The target is a NUDIX hydrolase from Streptococcus.

Target sequence: MRAGILIYHPKLKSILTVYRYKNGQHYYVLPGGQIEESESPIEAAIREIKEEVQLIFKPEYLKPAFTYDSDDNQHIYFWTSYTGLENLTIGGEEKERSHSQNLYEARWISLSDFPHLPFRPKDLQIRILSFFTRFENR

Starting minibinder sequence: MTKEEFIIIILSYAPQSAKLAKKYLKEYAKEFGISEEEYELVEKVIDEMEGKDSLKIYKALKKGLEEGKFFEALKEVLEELKQ

Here is the predicted structure of the unmutated complex.
């Protein structure tokens, strides 16, 4: 089982993603990872965010989002609003050309740009869009 | 997202804080059509899960969901937790 957090910046109207550059390919993923044996899903989500993007959240800041099932993996997602780390790269390809063979970088991606992003996996991208459609209509 | 899937997410808070799990259960129960009986069962499971290792519980509940026996699996989990 895997867990993760959808982090939304209300001022930037953006989702925190992880940009990857690998073997000449550019793509984005959602931060998250495997739930360890002695870990709850929310503990795993908090740990993964700290490891991947150096953000520290307490459980009370995280709200229920959705579950997502792939063929061999089950995923539990939480969400939160967050207004820090505004100095992170917001989209942009300029750093993509200048980096080494493998890159792992947190980035803010606007909700308007997110549908067009080279995001993996596509099924999760669609689920995230559906989640935020409800959010924007409220 | 179904009622059963939502209950799994709520229970994801329970090992860390029964209070937090119950807060979100109360906030969203009406939206997902959780009955009074189902609500009480979930609250009891929340209380028993606090401070315990839980990964096998989520696996058992997901199996119960796939088999169309979610609330039966939830009752079995509760009885195992009380031991």
């Amino acid at each position: 089982m895997r867990a993760g957090i959808l982090i939304y910046h209300p001022k930037l109207k953006s989702i925190l993603t992880v940009y990857r550059y690998k073997n000449g390919q550019h793509y984005y993923v959602l931060p998250g990872g495997q739930i360890e044996e002695s870990e709850s899903p929310i503990e795993a989500a908090i740990r993964e965010i700290k490891e991947e993007v150096q953000l520290i959240f307490k459980p009370e800041y995280l709200k229920p989002a959705f579950t997502y099932d792939s063929d061999d993996n089950q995923h539990i997602y939480f969400w939160t609003s967050y207004t820090g780390l505004e100095n992170l790269t917001i989209g942009g390809e300029e750093k993509e050309r200048s980096h080494s063979q493998n890159l792992y970088e947190a980035r803010w991606i606007s909700l308007s740009d997110f549908p067009h992003l080279p995001f993996r996996p596509k099924d999760l991208q669609i689920r995230i869009l559906s989640f935020f459609t409800r959010f924007e209509n409220r | 997202m179904t009622k059963e899937e939502f209950i799994i997410i709520i229970l994801s808070y329970a090992p860390q804080s029964a209070k937090l799990a119950k807060k979100y259960l109360k906030e969203y129960a009406k939206e997902f059509g959780i009955s009074e009986e189902e609500y009480e069962l979930v609250e009891k499971v929340i209380d028993e899960m606090e401070g315990k290792d839980s990964l096998k519980i989520y696996k058992a509940l997901k199996k119960g969901l796939e088999e169309g026996k979610f609330f039966e699996a939830l009752k079995e989990v509760l009885e195992e937790l009380k031991q």

All structures and outcomes here are computed predictions, not measurements, and real binding may differ.

The first step puts glutamate in place of Ser12, a residue in the binder's first helix that rests against the target's Pro41 and Phe78. Checked in silico, the mutation looks like a large downgrade. No reliable bound arrangement emerges, probably because a longer, charged side chain is costly to bury against nonpolar rings.

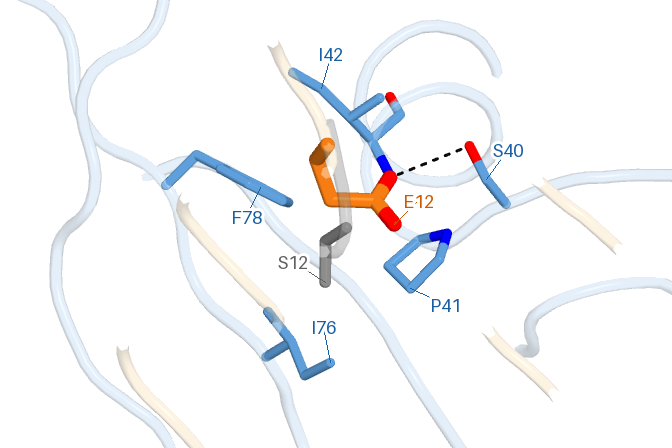
Glutamate (orange) in place of Ser12 (gray), with target residues including Pro41 and Phe78 in blue. The close-ups each come from a single predicted structure, whose polar contacts are dashed; the discussion ignores those that don't recur across predictions.

Again from the starting sequence, take tyrosine in place of Glu5, a first-helix residue that only grazes the target's Thr67. In the prediction, this seems to diminish affinity. The variant cannot be placed with confidence, so no contacts explain the loss.

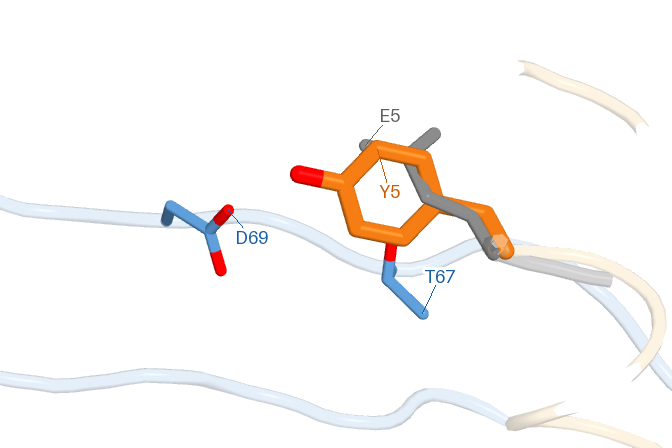
Tyrosine in place of Glu5, overlaid on the earlier design's pose near target Thr67 and Asp69.

In the binder's second helix, Leu20 lies against the target's Pro59 and Glu60. With glutamate in place of Leu20, predicted affinity declines sharply. The binding mode becomes uncertain, plausibly because the mutation removes nonpolar packing and brings a negative charge up to that of Glu60.

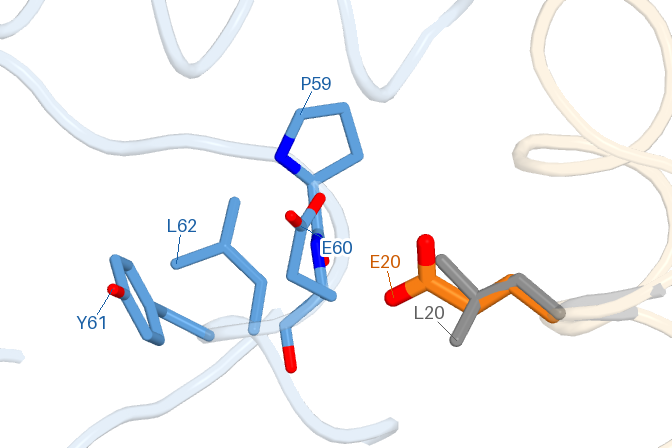
Glutamate in place of Leu20, overlaid on the earlier design's pose near target Pro59 and Glu60.

Asp53, in a binder loop, touches the target's Ser38. If valine is engineered in place of Asp53, the target is expected to find the binder a tighter partner. Valine keeps that contact and reaches the target's Glu39. This target loop is rich in glutamate, so shedding a negative charge may ease repulsion. Elsewhere, binder Glu5 and Gln16 gain hydrogen bonds to target Thr67 and Glu43 respectively, and binder Ile9 meets target Phe78. This variant becomes the parent sequence, on which further mutations are made.

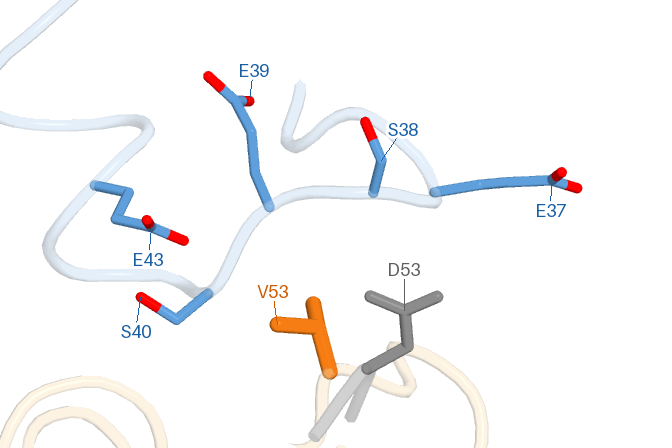
Valine in place of Asp53, beside target Glu37, Ser38 and Glu39.

The next step puts phenylalanine in place of Ser12, the binder's small residue against target Pro41 and Phe78. By computation, this looks like a severe downgrade. The complex has no dependable geometry, which suggests that even a nonpolar side chain fails here if it is too big.

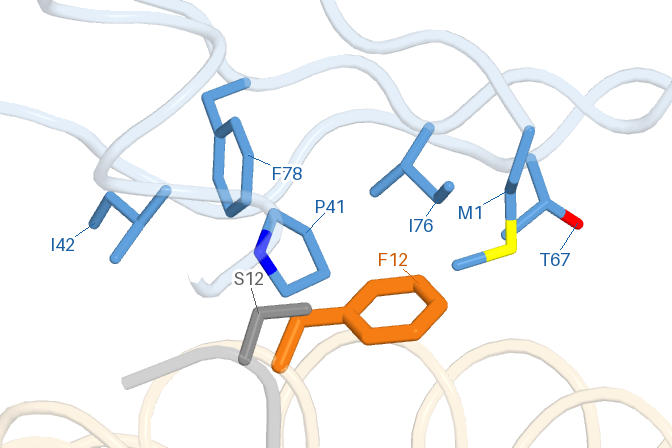
Phenylalanine in place of Ser12, among target Pro41, Ile76 and Phe78.

Now consider methionine in place of Phe6, which leans on the target's Pro64 from the binder's first helix. The mutation seems to enhance modelled affinity. Methionine touches the same proline, while binder Tyr13 picks up packing against target Leu62 and binder Tyr28 against Pro64. A flexible side chain may let its neighbours settle better than a rigid ring does. Met6 joins Val53 in the parent sequence.

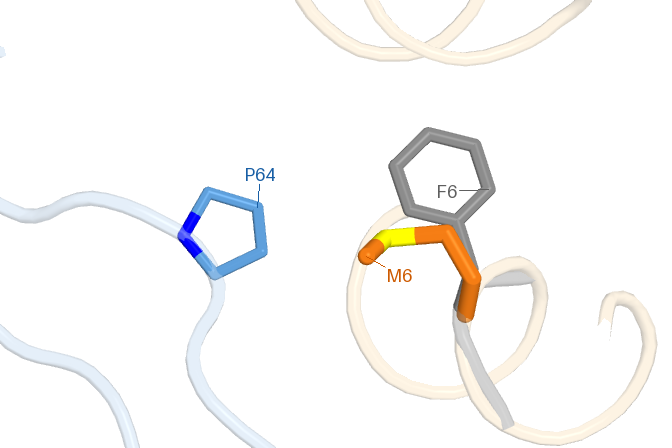
Methionine in place of Phe6, next to target Pro64.

In this parent sequence, Glu5 forms a hydrogen bond with the target's Thr67. For the variant with valine in place of Glu5, computed affinity declines steeply. Valine still touches Thr67 but cannot make the bond, and packing is lost between binder Tyr13 and target Leu62 and between binder Tyr24 and target Lys63. Since tyrosine also fares worse, the position seems to prefer glutamate's flexible, polar side chain.

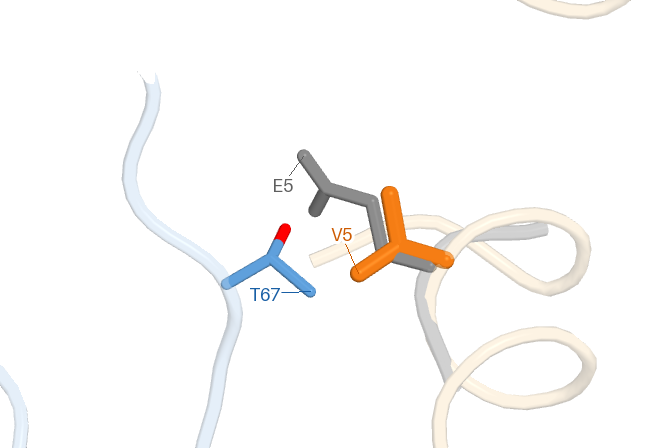
Valine in place of Glu5, next to target Thr67.

Return to the binder's contact with target Pro41 and Phe78, with tyrosine in place of Ser12. The target is predicted to find this a much looser partner. No convincing placement is found. As with phenylalanine, crowding is the likely cause, and a hydroxyl on the ring offers no rescue.

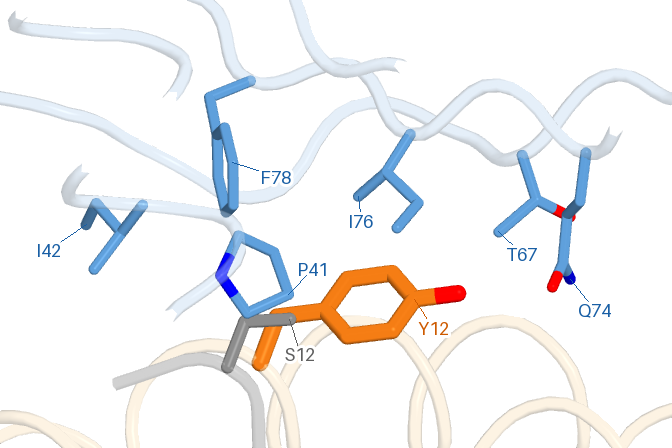
Tyrosine in place of Ser12, among target Pro41, Ile76 and Phe78.

Tyr13, in the binder's first helix, nestles among the target's Ile42, Leu62, Pro64 and Phe78 and forms a hydrogen bond to the Leu62 backbone. Checked in silico, leucine in place of Tyr13 looks like a major downgrade. Leucine retains Ile42 and Phe78 but loses Leu62 and Pro64, and a new contact from binder Gln16 to Ile42 does not compensate. The site apparently needs the reach and flat face of a ring.

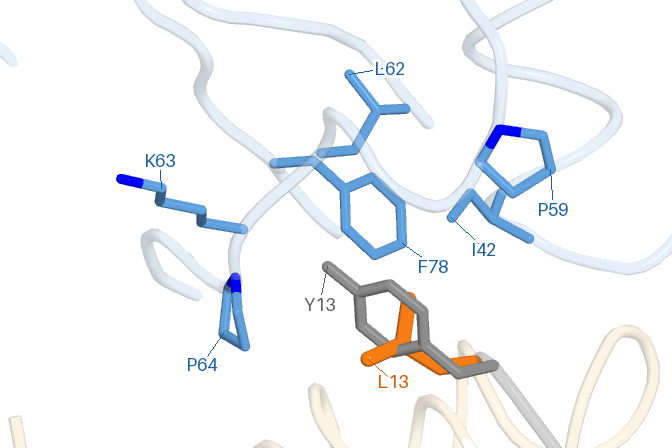
Leucine in place of Tyr13, with target Ile42, Leu62, Pro64 and Phe78.

At the binder's amino terminus, Met1 sits against the target's Phe66. Tryptophan in place of Met1 seems to diminish predicted affinity. The large ring keeps Phe66 and also reaches the target's Arg127 and Arg134, so the contacts do not account for the decline.

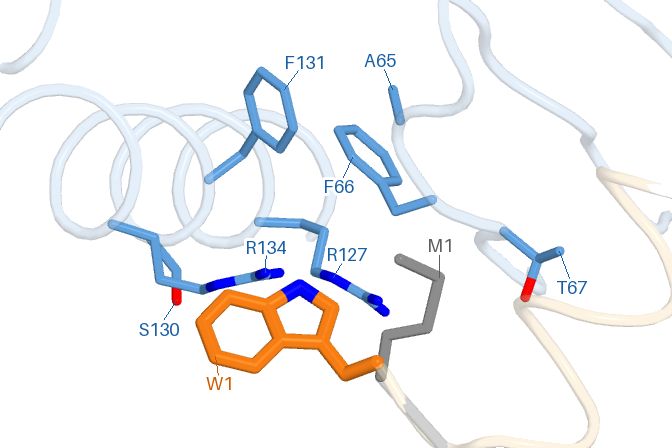
Tryptophan in place of the binder's Met1, near target Phe66, Arg127 and Arg134.

Tyr24, in the binder's second helix, lies along the target's Lys63 and Pro64 and forms a hydrogen bond to the backbone of target Leu62. With phenylalanine in place of Tyr24, modelled affinity holds about steady. The ring keeps its packing, although the hydrogen bond goes, as does binder Tyr13's packing against Leu62. The hydroxyl therefore appears dispensable. The parent sequence retains Tyr24.

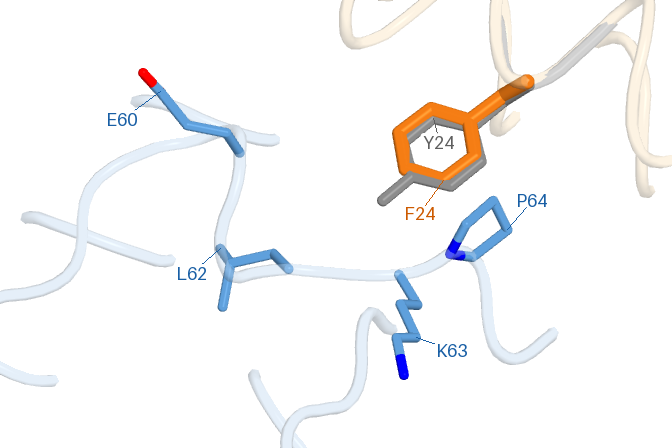
Phenylalanine in place of Tyr24, alongside target Leu62, Lys63 and Pro64.

The following step puts phenylalanine in place of Tyr13, which touches target Ile42, Leu62, Pro64 and Phe78 and bonds to the Leu62 backbone. The target is expected to find this an essentially unchanged partner. Phenylalanine gives up the hydrogen bond, preserves the packing and adds target Lys63. Elsewhere, binder Gln16 gains Ile42, binder Leu55 leaves target Met1, and binder Glu66 loses its hydrogen bond to target Gln74. Set beside leucine, this result suggests that the ring matters far more than the hydroxyl. Tyr13 stays in the parent sequence.

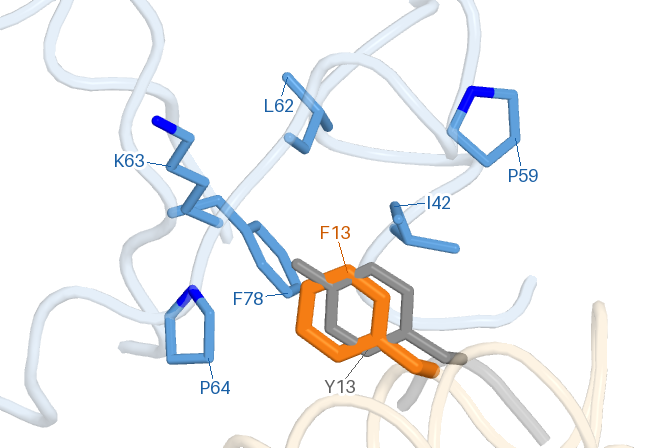
Phenylalanine in place of Tyr13, with target Ile42, Leu62, Lys63, Pro64 and Phe78.

Next comes tyrosine in place of Leu20, the binder residue covering target Pro59 and Glu60. In silico, it looks like a downgrade. Tyrosine touches Glu60 but not Pro59, and binder Tyr24 parts from target Lys63. Together with the glutamate result, this points to a preference for a moderately sized nonpolar side chain.

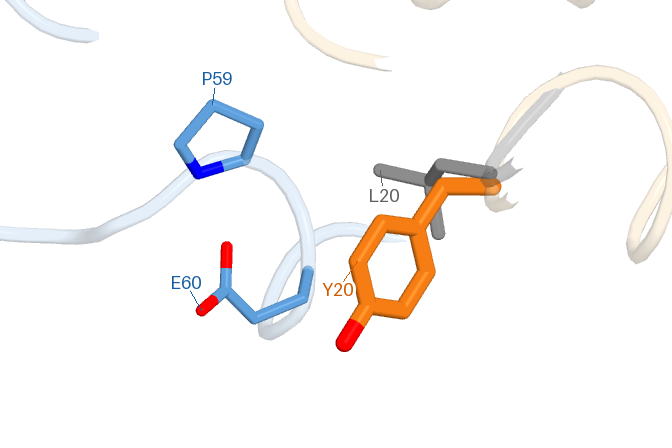
Tyrosine in place of Leu20, beside target Pro59 and Glu60.

Glutamate in place of Tyr13 changes the binder residue facing target Ile42, Leu62, Pro64 and Phe78. This seems to diminish computed affinity greatly. The binder finds no well-defined position, presumably because a carboxylate gives up water here and gets little in return.

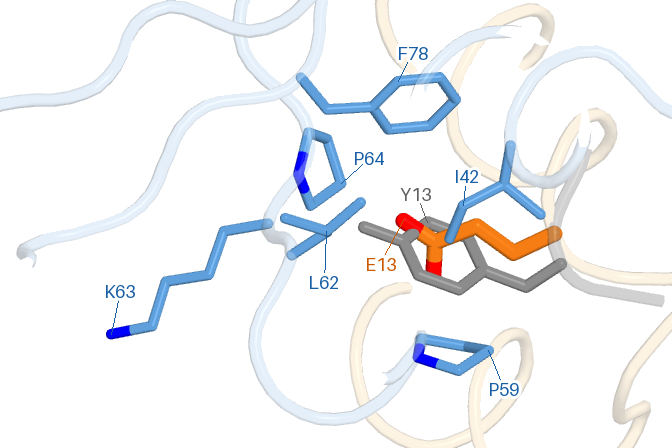
Glutamate in place of Tyr13, with target Ile42, Leu62, Pro64 and Phe78.

Arginine in place of Tyr13 presents a long, positive side chain to those same target residues. For this variant, predicted affinity declines heavily. Again the bound arrangement is uncertain, and the nonpolar patch appears to reject charge of either sign.

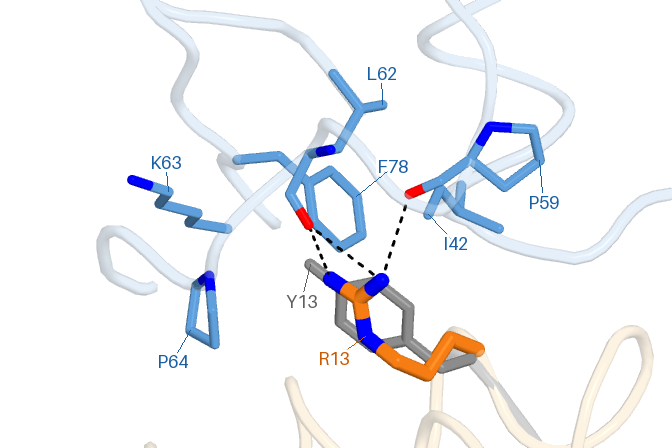
Arginine in place of Tyr13, with target Ile42, Leu62, Pro64 and Phe78.

In the binder's fourth helix, Lys62 makes a salt bridge with the target's Asp69 and touches its Gln74. With phenylalanine in place of Lys62, the target is predicted to find the binder a tighter partner. The ring lies against target Met1, Thr67, Gln74 and Ile76, and binder Lys59 now reaches that methionine too. The salt bridge is gone, as is the hydrogen bond from binder Glu66 to Gln74, but burying nonpolar surface probably outweighs polar bonds that compete with water. Phe62 is carried into the parent sequence.

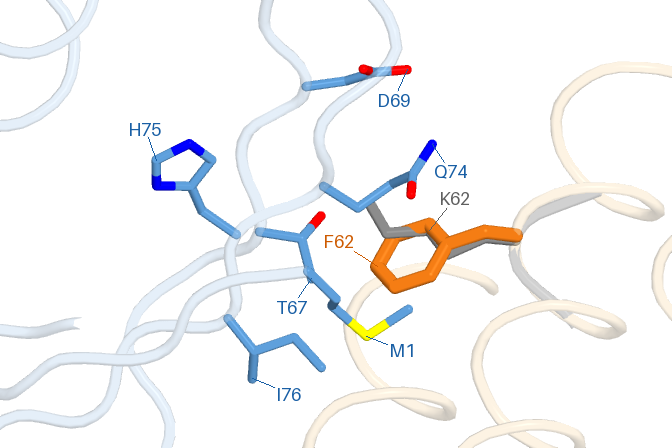
Phenylalanine in place of Lys62, with target Met1, Thr67, Asp69, Gln74 and Ile76.

Now take valine in place of Ser12, where the binder meets target Pro41 and Phe78. Checked computationally, it looks like a downgrade. Valine keeps both and adds target Ile42 and Ile76, but the surrounding contacts shift. Target Ser40 trades binder Pro15 for Val53 and a hydrogen bond with Gln16, and binder Leu55 gains target Pro41. Meanwhile binder Val53 leaves target Ser38, and binder Glu5 loses its bond to target Thr67. Even modest extra bulk may nudge the helix out of place, a milder form of the crowding inferred for larger residues.

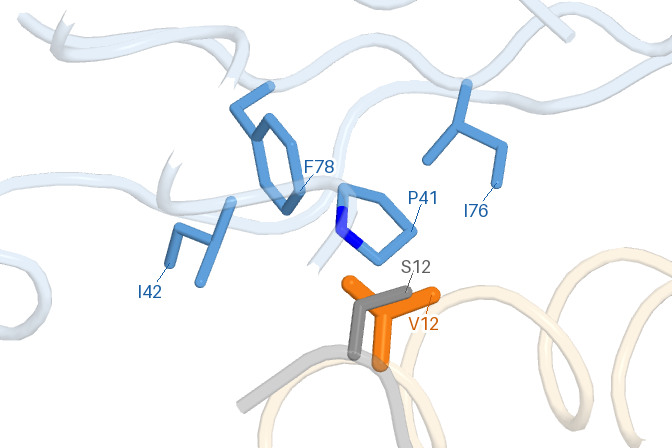
Valine in place of Ser12, among target Pro41, Ile42, Ile76 and Phe78.

The best design of the series has valine in place of Asp53, methionine in place of Phe6 and phenylalanine in place of Lys62. It is predicted to bind far better than the starting sequence, and its interface is modelled with confidence.

Final sequence: MTKEEMIIIILSYAPQSAKLAKKYLKEYAKEFGISEEEYELVEKVIDEMEGKVSLKIYKALFKGLEEGKFFEALKEVLEELKQ

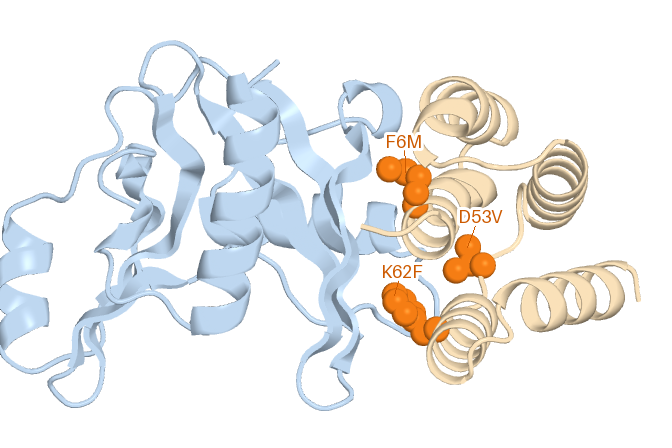
The whole final complex, with the target pale blue, the binder pale orange, and binder Met6, Val53 and Phe62 as orange spheres.

Against this target, the predictions favor a binder that covers the nonpolar surface of Pro41, Ile42, Leu62, Pro64 and Phe78, chiefly through binder Ile9, Ser12 and Tyr13. Binder position 13 needs an aromatic ring, either tyrosine or phenylalanine, while position 12 needs to stay small. Either ring also serves at position 24. The hydroxyls at 13 and 24 can each be spared, though removing both is untested.

Around that core, the predictions favor glutamate at binder position 5 for its hydrogen bond to target Thr67, methionine at 6 against target Pro64, and leucine at 20 against target Pro59. They also prefer uncharged valine at 53 beside the target's acidic loop, and phenylalanine at 62 against target Met1 and Ile76. The things to avoid in the binder are bulk or negative charge at 12, leucine or either charge at 13, acidic residues at 20 and 53, valine at 5, and large rings at 1, 5 and 20.